# Reviewing an antibody Fv against a Lacticaseibacillus DUF5348 protein

The target is a DUF5348 domain-containing protein from Lacticaseibacillus, and the sequence used here may be just one domain of it. The binder is an antibody Fv of 223 residues, made of a VH and a VL chain.

Target sequence: MATIEYNPDSQRYVIDGVELHAGYPVTLILADGSDFETHIESDAGGWYLVGLKDSDRYNIAGLKAKGY

Starting Fv: VH: QVQLQQSGPELVRPGASVKMSCKASGYTFTNYDMHWVKQRPGQALEWIGMIDPNNGRTTLNQKFRGKATLNVDKSSNTAYMQLSSLTSEDSAVYYCARLYLGLDYWGQGTTLTVSS VL: DIQMTQSPASLSASVGETVTITCRASENVTFLLTWYQQKQGKSPQLLVYNADILAEGVPSRFSGSGSGTQFSLKINSLQPEDFGGYFCQHNLPDPFTFGGGTKLEVK

The two are predicted to dock like this:
Amino acid sequence: MATIEYNPDSQRYVIDGVELHAGYPVTLILADGSDFETHIESDAGGWYLVGLKDSDRYNIAGLKAKGY
Amino acid sequence: QVQLQQSGPELVRPGASVKMSCKASGYTFTNYDMHWVKQRPGQALEWIGMIDPNNGRTTLNQKFRGKATLNVDKSSNTAYMQLSSLTSEDSAVYYCARLYLGLDYWGQGTTLTVSS
Amino acid sequence: DIQMTQSPASLSASVGETVTITCRASENVTFLLTWYQQKQGKSPQLLVYNADILAEGVPSRFSGSGSGTQFSLKINSLQPEDFGGYFCQHNLPDPFTFGGGTKLEVK
């Protein structure tokens, strides 16, 4: 299990030292222990995970995910 | 449809510099990294580097540090690569390609010939 | 840097044969491995991403497999248009290193 981190130098999110690029798959680990499979995208507002129902769309740091 | 249109062939002398272009259309230019790839005749693909068109951040293969410089012009949806201090080893076809999952769209290539 | 060793470097085959091309990574790249096809005189085209997912429009006679450090591309029942170059690339940045390529030639 890893935590999504933000690298301000690259302005990119990182999982286990792997920088995420457009379309990269991300598997979140939800609070109930279930997996949520998604991928990362960007638009004018920043980077976001597709289909995630979260009030802070462009701030995914701290979410728990599977490593690569 | 997504297109990457590269500039025409170049014939240059050793020691010179060259700047080639890659004009993107059919998608939001700033949302995807642009990659550059070298291919000498009959040889493998070599990754040169990439640029984030949104903020201009570049990452280069160490082999190409001091050789390649990557830039973008957001207003024209165009990526640029400059190659400096040219030698015969720089004679190749150079591709631009967009990253989404993998390099999903490629330009047609720019042929560079460095003649002595 | 993660090195990609692709084999064989060249391969001769006939239409209708099944061939397999392999790619080995010097370090674990998980499933972040991409295959490209390059037909003679043309730009490369995305063939397979994430090790085993076919890009849109790619015929089902192509299949990718593997994870970690060992990957394969299989082409069932070769067609005349399948001859050309094949390259792997890892997408565990950076650098995004390519394999040395495989030339698939008609026998």

The site spans strands and loops. The strands contribute Gln11, Arg12, Gly23, Tyr24, Pro25, His39, Glu41 and Ser42, and the loops add Ser10, Val18, Glu19, His21, Ala22, Asp43, Ala44 and Tyr68. Binder residues are marked VH or VL throughout, and unmarked residues belong to the target. Numbering runs sequentially along each chain and follows no antibody scheme.

All structures and binding outcomes here are computer predictions, and none has been measured. Each candidate is made from the best design so far, called the parent, and is compared with it.

## The CDR3 loops at His21 and Tyr24

Introduced into the starting Fv, the change of VL asparagine 91 to serine gives a predicted affinity that is compromised. VL Asn91, in CDR-L3, hydrogen bonds to Tyr24 through its backbone, whereas the serine keeps no lasting contact with the target. Serine has the same backbone atoms, so the asparagine side chain may help hold the loop where that bond can form. The starting Fv remains the parent.

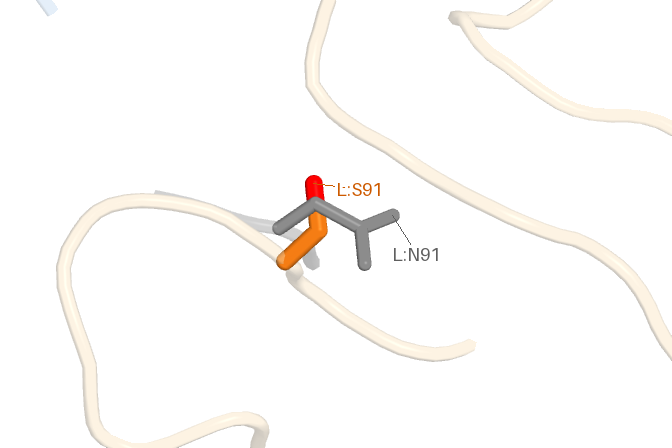
VL asparagine 91 to serine, with no target residue near enough to draw; close-ups show the old side chain in gray, the new in orange and target residues in blue. In every panel, a dashed line is a polar contact in that particular model; only those that persist from model to model count as bonds in the text.

With VH leucine 99 changed to phenylalanine, the modelled grip on the target tightens. The leucine, in CDR-H3, rests against His21. The phenylalanine keeps that contact and also reaches Tyr24, which suggests that a broad, flat ring suits the space beside these aromatic side chains. This candidate becomes the parent.

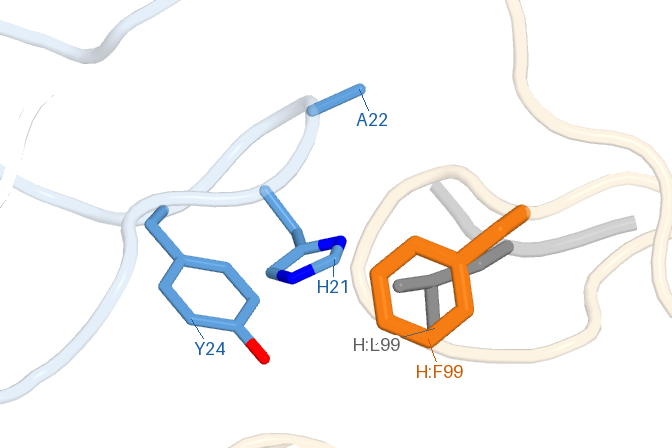
VH leucine 99 to phenylalanine, beside His21, Ala22 and Tyr24.

## The edges of the site, at Asp43 and Val18

Changing VH asparagine 31 to lysine decreases the predicted affinity. In the parent this CDR-H1 residue lies against Ser42 and Asp43 and makes a backbone hydrogen bond to Ser42. The lysine retains the bond and forms a salt bridge with Glu41, but gives up the close fit against Ser42 and Asp43. An exposed salt bridge often gains little once lost water and flexibility are paid for, and here it apparently fails to replace the fit of a short side chain. The parent stays.

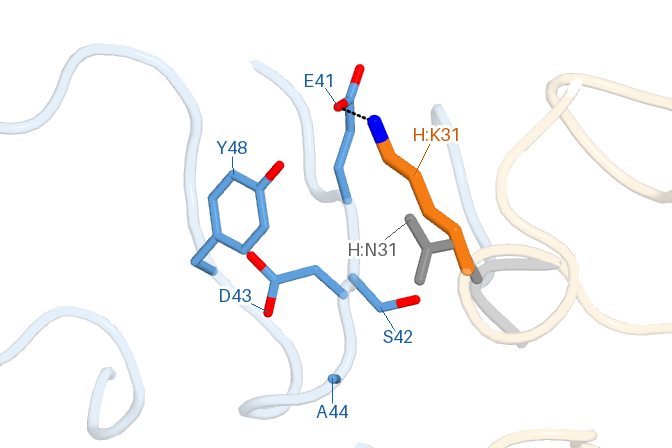
VH asparagine 31 to lysine, with Glu41, Ser42, Asp43, Ala44 and Tyr48.

A candidate that takes VL leucine 92 to methionine has a computed affinity below the parent's. Either side chain at this CDR-L3 position leans on Val18, so the contacts do not explain the loss. Methionine's greater flexibility is one possible cost. The leucine is kept.

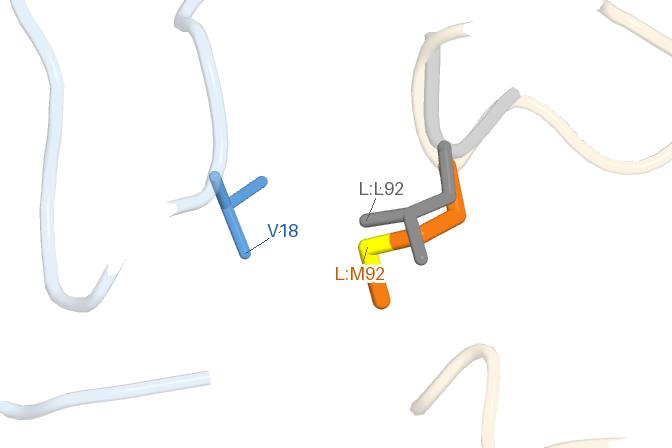
VL leucine 92 to methionine, next to Val18.

The predicted grip of the VH asparagine 54 to isoleucine variant loosens sharply. VH Asn54, in CDR-H2, only grazes Asp43 and Ala44, yet with isoleucine the Fv cannot be placed reliably on the target. So light a contact hardly accounts for so large an effect. Asparagine often supports tight turns that a beta-branched residue fits poorly, so the loop's shape may be at fault. The change is dropped.

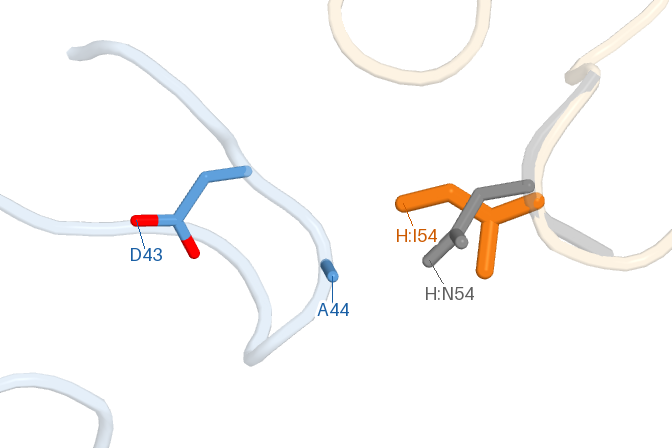
VH asparagine 54 to isoleucine, near Asp43 and Ala44.

## Across the middle of the site to Tyr68

The next candidate combines VH aspartate 33 to tryptophan with VH leucine 101 to isoleucine, and its predicted affinity falls steeply. In the parent, VH Asp33 of CDR-H1 forms a salt bridge with Arg12, while VH Leu101 of CDR-H3 touches Gly23 and shares a backbone-to-backbone hydrogen bond with Ala22. The variant has no dependable binding geometry. Trading a charge partner for a bulky ring is a plausible cause, as is branching beside a backbone bond, but this candidate cannot separate them. Neither change is kept.

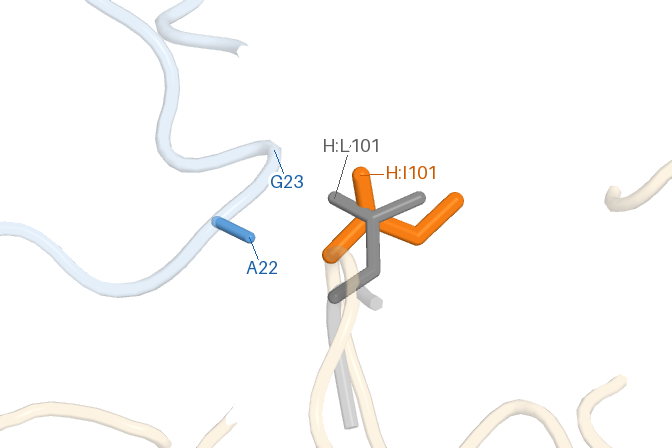
VH leucine 101 to isoleucine, with Ala22 and Gly23.

Introduced together, VL phenylalanine 31 to leucine and VL asparagine 50 to tyrosine weaken the predicted affinity. VL Phe31, in CDR-L1, lies against Pro25 and Tyr68, and the leucine holds on to neither. In CDR-L2, the tyrosine settles against Pro25, which VL Asn50 merely brushes. The new ring seems not to make up for the lost one, although either change could be responsible. The parent is unchanged.

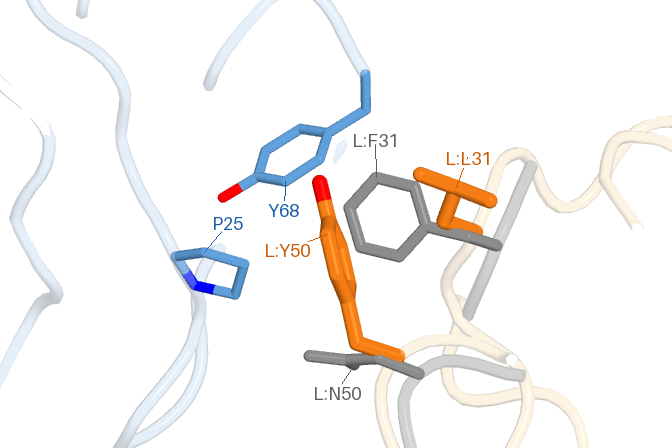
VL asparagine 50 to tyrosine and VL phenylalanine 31 to leucine, with Pro25 and Tyr68.

The grip of the VL threonine 30 to lysine variant is predicted to tighten. The threonine, in CDR-L1, touches Tyr68, and the lysine extends that contact to Val18. Its long hydrocarbon stem can lie along nonpolar surface while the charged tip stays in water. A positive charge may also suit this acidic target, though no salt bridge appears. This candidate becomes the parent.

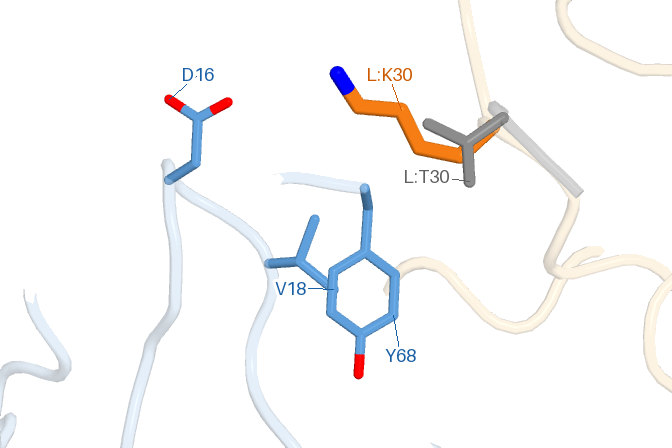
VL threonine 30 to lysine, with Asp16, Val18 and Tyr68.

Changing VH phenylalanine 99 to tyrosine along with VH leucine 101 to glycine increases the computed affinity. The tyrosine keeps the ring contacts with His21 and Tyr24. The glycine gives up the leucine's contact with Gly23 but preserves the backbone bond to Ala22, so that bond needs no side chain here.

Farther away, VH Arg57 moves off Gln11 and onto Ser10, forming a salt bridge with Glu19 while coming close to the like charge of Arg12, as it does in the starting Fv. A less crowded CDR-H3 may let the Fv seat better, but neither change can take the credit alone. Both are carried into the new parent.

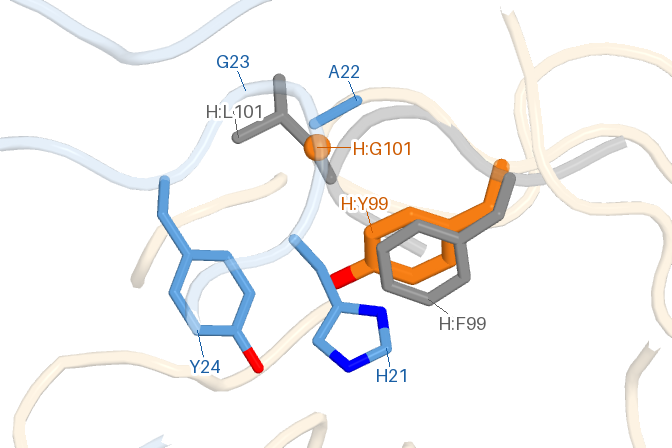
VH phenylalanine 99 to tyrosine and VH leucine 101 to glycine, with His21, Ala22, Gly23 and Tyr24.

## The polar contacts, from Arg12 to Ser42

Introduced into this parent, VH arginine 57 to glutamate gives a predicted affinity that is severely compromised. The arginine, in CDR-H2, touches Ser10 and pairs with Glu19 despite having Arg12 nearby. With glutamate, no convincing complex emerges. An acid might seem a natural partner for Arg12, but it would also face Glu19 and join VH Asp33 and VH Asp52, which already engage Arg12. Too much negative charge is a reasonable explanation, and the arginine stays.

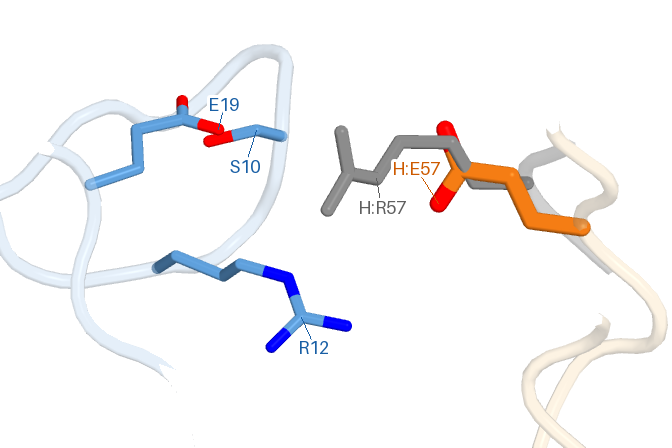
VH arginine 57 to glutamate, among Ser10, Arg12 and Glu19.

When VL asparagine 50 is changed to valine, the modelled grip loosens. In the current parent, VL Asn50 both touches Pro25 and hydrogen bonds to the backbone of Gly23. Valine keeps the Pro25 contact, but its side chain cannot make the bond.

The effects spread across the interface. New hydrogen bonds link VH Asn31 to the Ser42 backbone, VH Tyr99 to Tyr24 and VL Lys30 to the Asp16 backbone, while VH Arg57 loses Glu19 and VL Asn91 loses its bond to Tyr24. Taken with the earlier tyrosine candidate, this suggests that covering Pro25 is no substitute for a small polar side chain. The asparagine is retained.

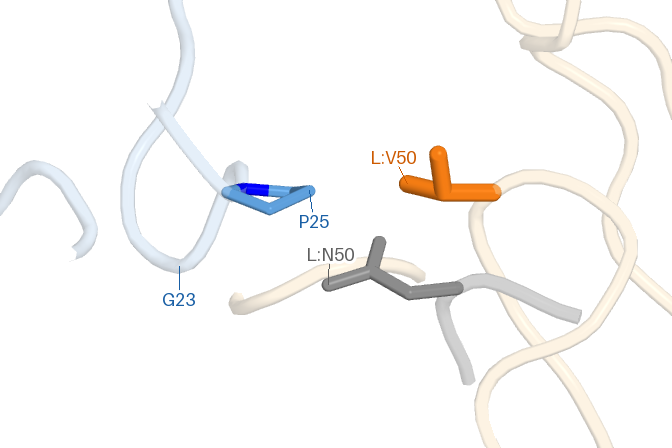
VL asparagine 50 to valine, beside Gly23 and Pro25.

The predicted affinity of the VH arginine 57 to leucine variant decreases. Leucine lies against Ser10 and Gln11 and removes the repulsion with Arg12, but it forfeits the Glu19 salt bridge, and VL Pro93 also slips off Tyr24. A neutral residue thus costs less than the acidic one, consistent with Glu19 setting the charge preference at this position. The parent stays.

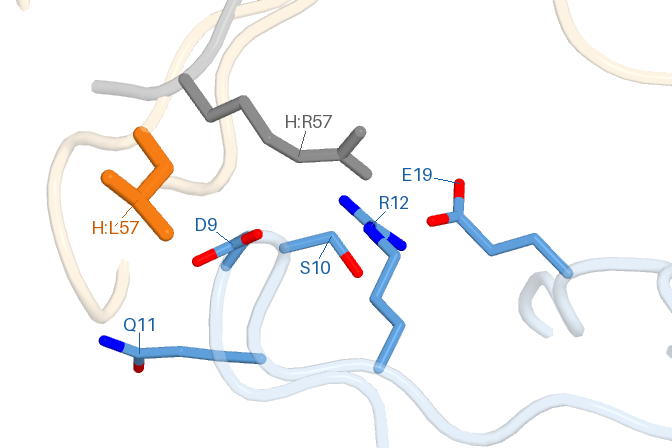
VH arginine 57 to leucine, with Asp9, Ser10, Gln11, Arg12 and Glu19.

On its own, VH aspartate 33 to threonine leaves the computed affinity greatly compromised. Threonine is close to aspartate in size but has no charge to pair with Arg12, and the Fv finds no reliable position on the target. The loss of that salt bridge is the likely cause, and could also explain the earlier tryptophan candidate without any fault in its accompanying isoleucine. The aspartate is kept.

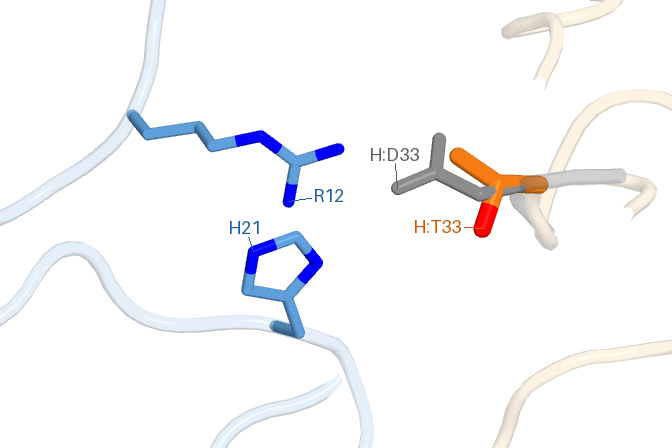
VH aspartate 33 to threonine, with Arg12 and His21.

The predicted grip of the VH asparagine 31 to threonine variant neither tightens nor loosens appreciably. Threonine sits against Ser42 and Asp43 just as asparagine does. Set beside the lysine result, this suggests that the position suits a compact polar residue without needing the amide itself. With no clear gain, the parent is retained.

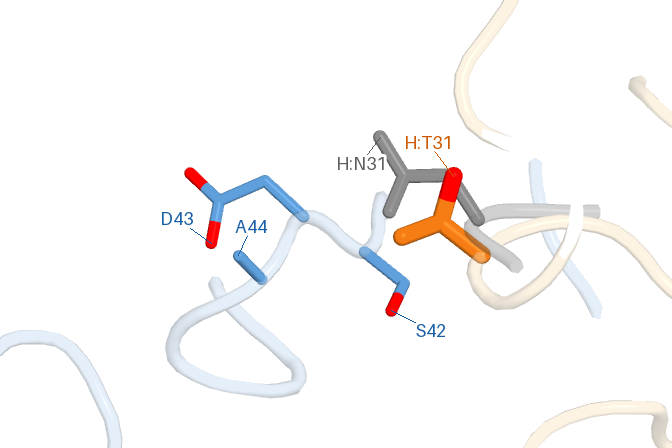
VH asparagine 31 to threonine, with Ser42, Asp43 and Ala44.

## VL against the target's aromatic residues

Changing VL phenylalanine 96 to lysine decreases the predicted affinity by a wide margin. VL Phe96, in CDR-L3, is part of a cluster around His21 that includes VL Pro93, VH Met50 and VH Tyr99. The lysine variant yields no trustworthy model of the complex. It probably both removes a wall of this pocket and puts a charge in a sheltered spot near the junction of VH and VL. The change is not adopted.

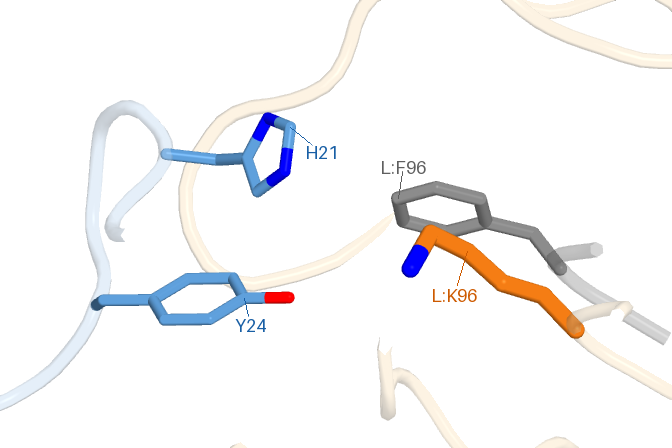
VL phenylalanine 96 to lysine, with His21 and Tyr24.

Introduced into the parent, VL leucine 32 to tyrosine gives a modelled affinity that is far weaker. The leucine, in CDR-L1, fits against Tyr24 and Tyr68. The tyrosine meets Pro25 and Tyr68 instead, and the whole Fv shifts. VH Asn31 leaves Ser42 and Asp43 for Ala22 and Trp47, and although VH Thr30 gains a backbone hydrogen bond to Arg12, VH Asp33 loses its salt bridge there. The ring appears too large for the space the leucine fills, and the parent stands.

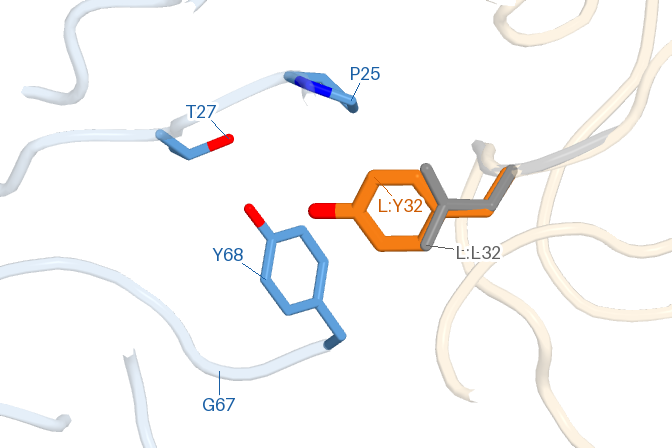
VL leucine 32 to tyrosine, with Pro25, Thr27, Gly67 and Tyr68.

## What the target asks of a binder

The best design is the parent that emerges from the paired CDR-H3 changes. Relative to the start, it carries VH leucine 99 to tyrosine, VH leucine 101 to glycine and VL threonine 30 to lysine. Its predicted binding is far stronger than that of the starting Fv, and its interface is modelled with confidence.

Final Fv: VH: QVQLQQSGPELVRPGASVKMSCKASGYTFTNYDMHWVKQRPGQALEWIGMIDPNNGRTTLNQKFRGKATLNVDKSSNTAYMQLSSLTSEDSAVYYCARYYGGLDYWGQGTTLTVSS VL: DIQMTQSPASLSASVGETVTITCRASENVKFLLTWYQQKQGKSPQLLVYNADILAEGVPSRFSGSGSGTQFSLKINSLQPEDFGGYFCQHNLPDPFTFGGGTKLEVK

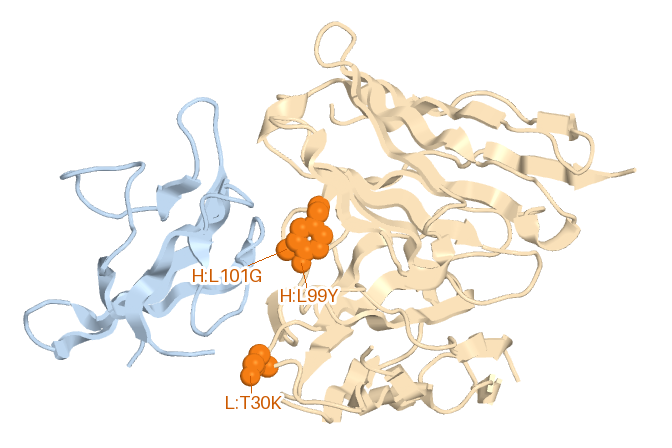
The whole final complex, with the target in pale blue, the binder in pale orange and the side chains that differ from the start as orange spheres.

At the centre, the predictions favor aromatic side chains: tyrosine or phenylalanine at VH 99, against His21 and Tyr24, and phenylalanine at VL 96, against His21. Next to them, glycine at VH 101 is enough to keep the backbone bond to Ala22. On the charged side, they favor aspartate at VH 33 for Arg12 and arginine at VH 57 for Glu19. VH Asp52 on Arg12, VH Asn55 on Gln11 and VH Tyr100 on His39 and Glu41 also contribute contacts, but remain untested.

Toward the edges, the predictions favor lysine at VL 30, leucine at VL 32 and VL 92, and a compact polar residue at VH 31. Asparagine is preferred at VL 50, VL 91 and VH 54 over the replacements tried. The Val18 contact of VL Lys30 is absent from the final model, so its contact with Tyr68 is the steadier feature.

The largest predicted losses mark what to avoid: removing the acid at VH 33, placing an acid at VH 57, putting a charge at VL 96, forcing a ring into VL 32, or setting a branched hydrophobic residue at VH 54.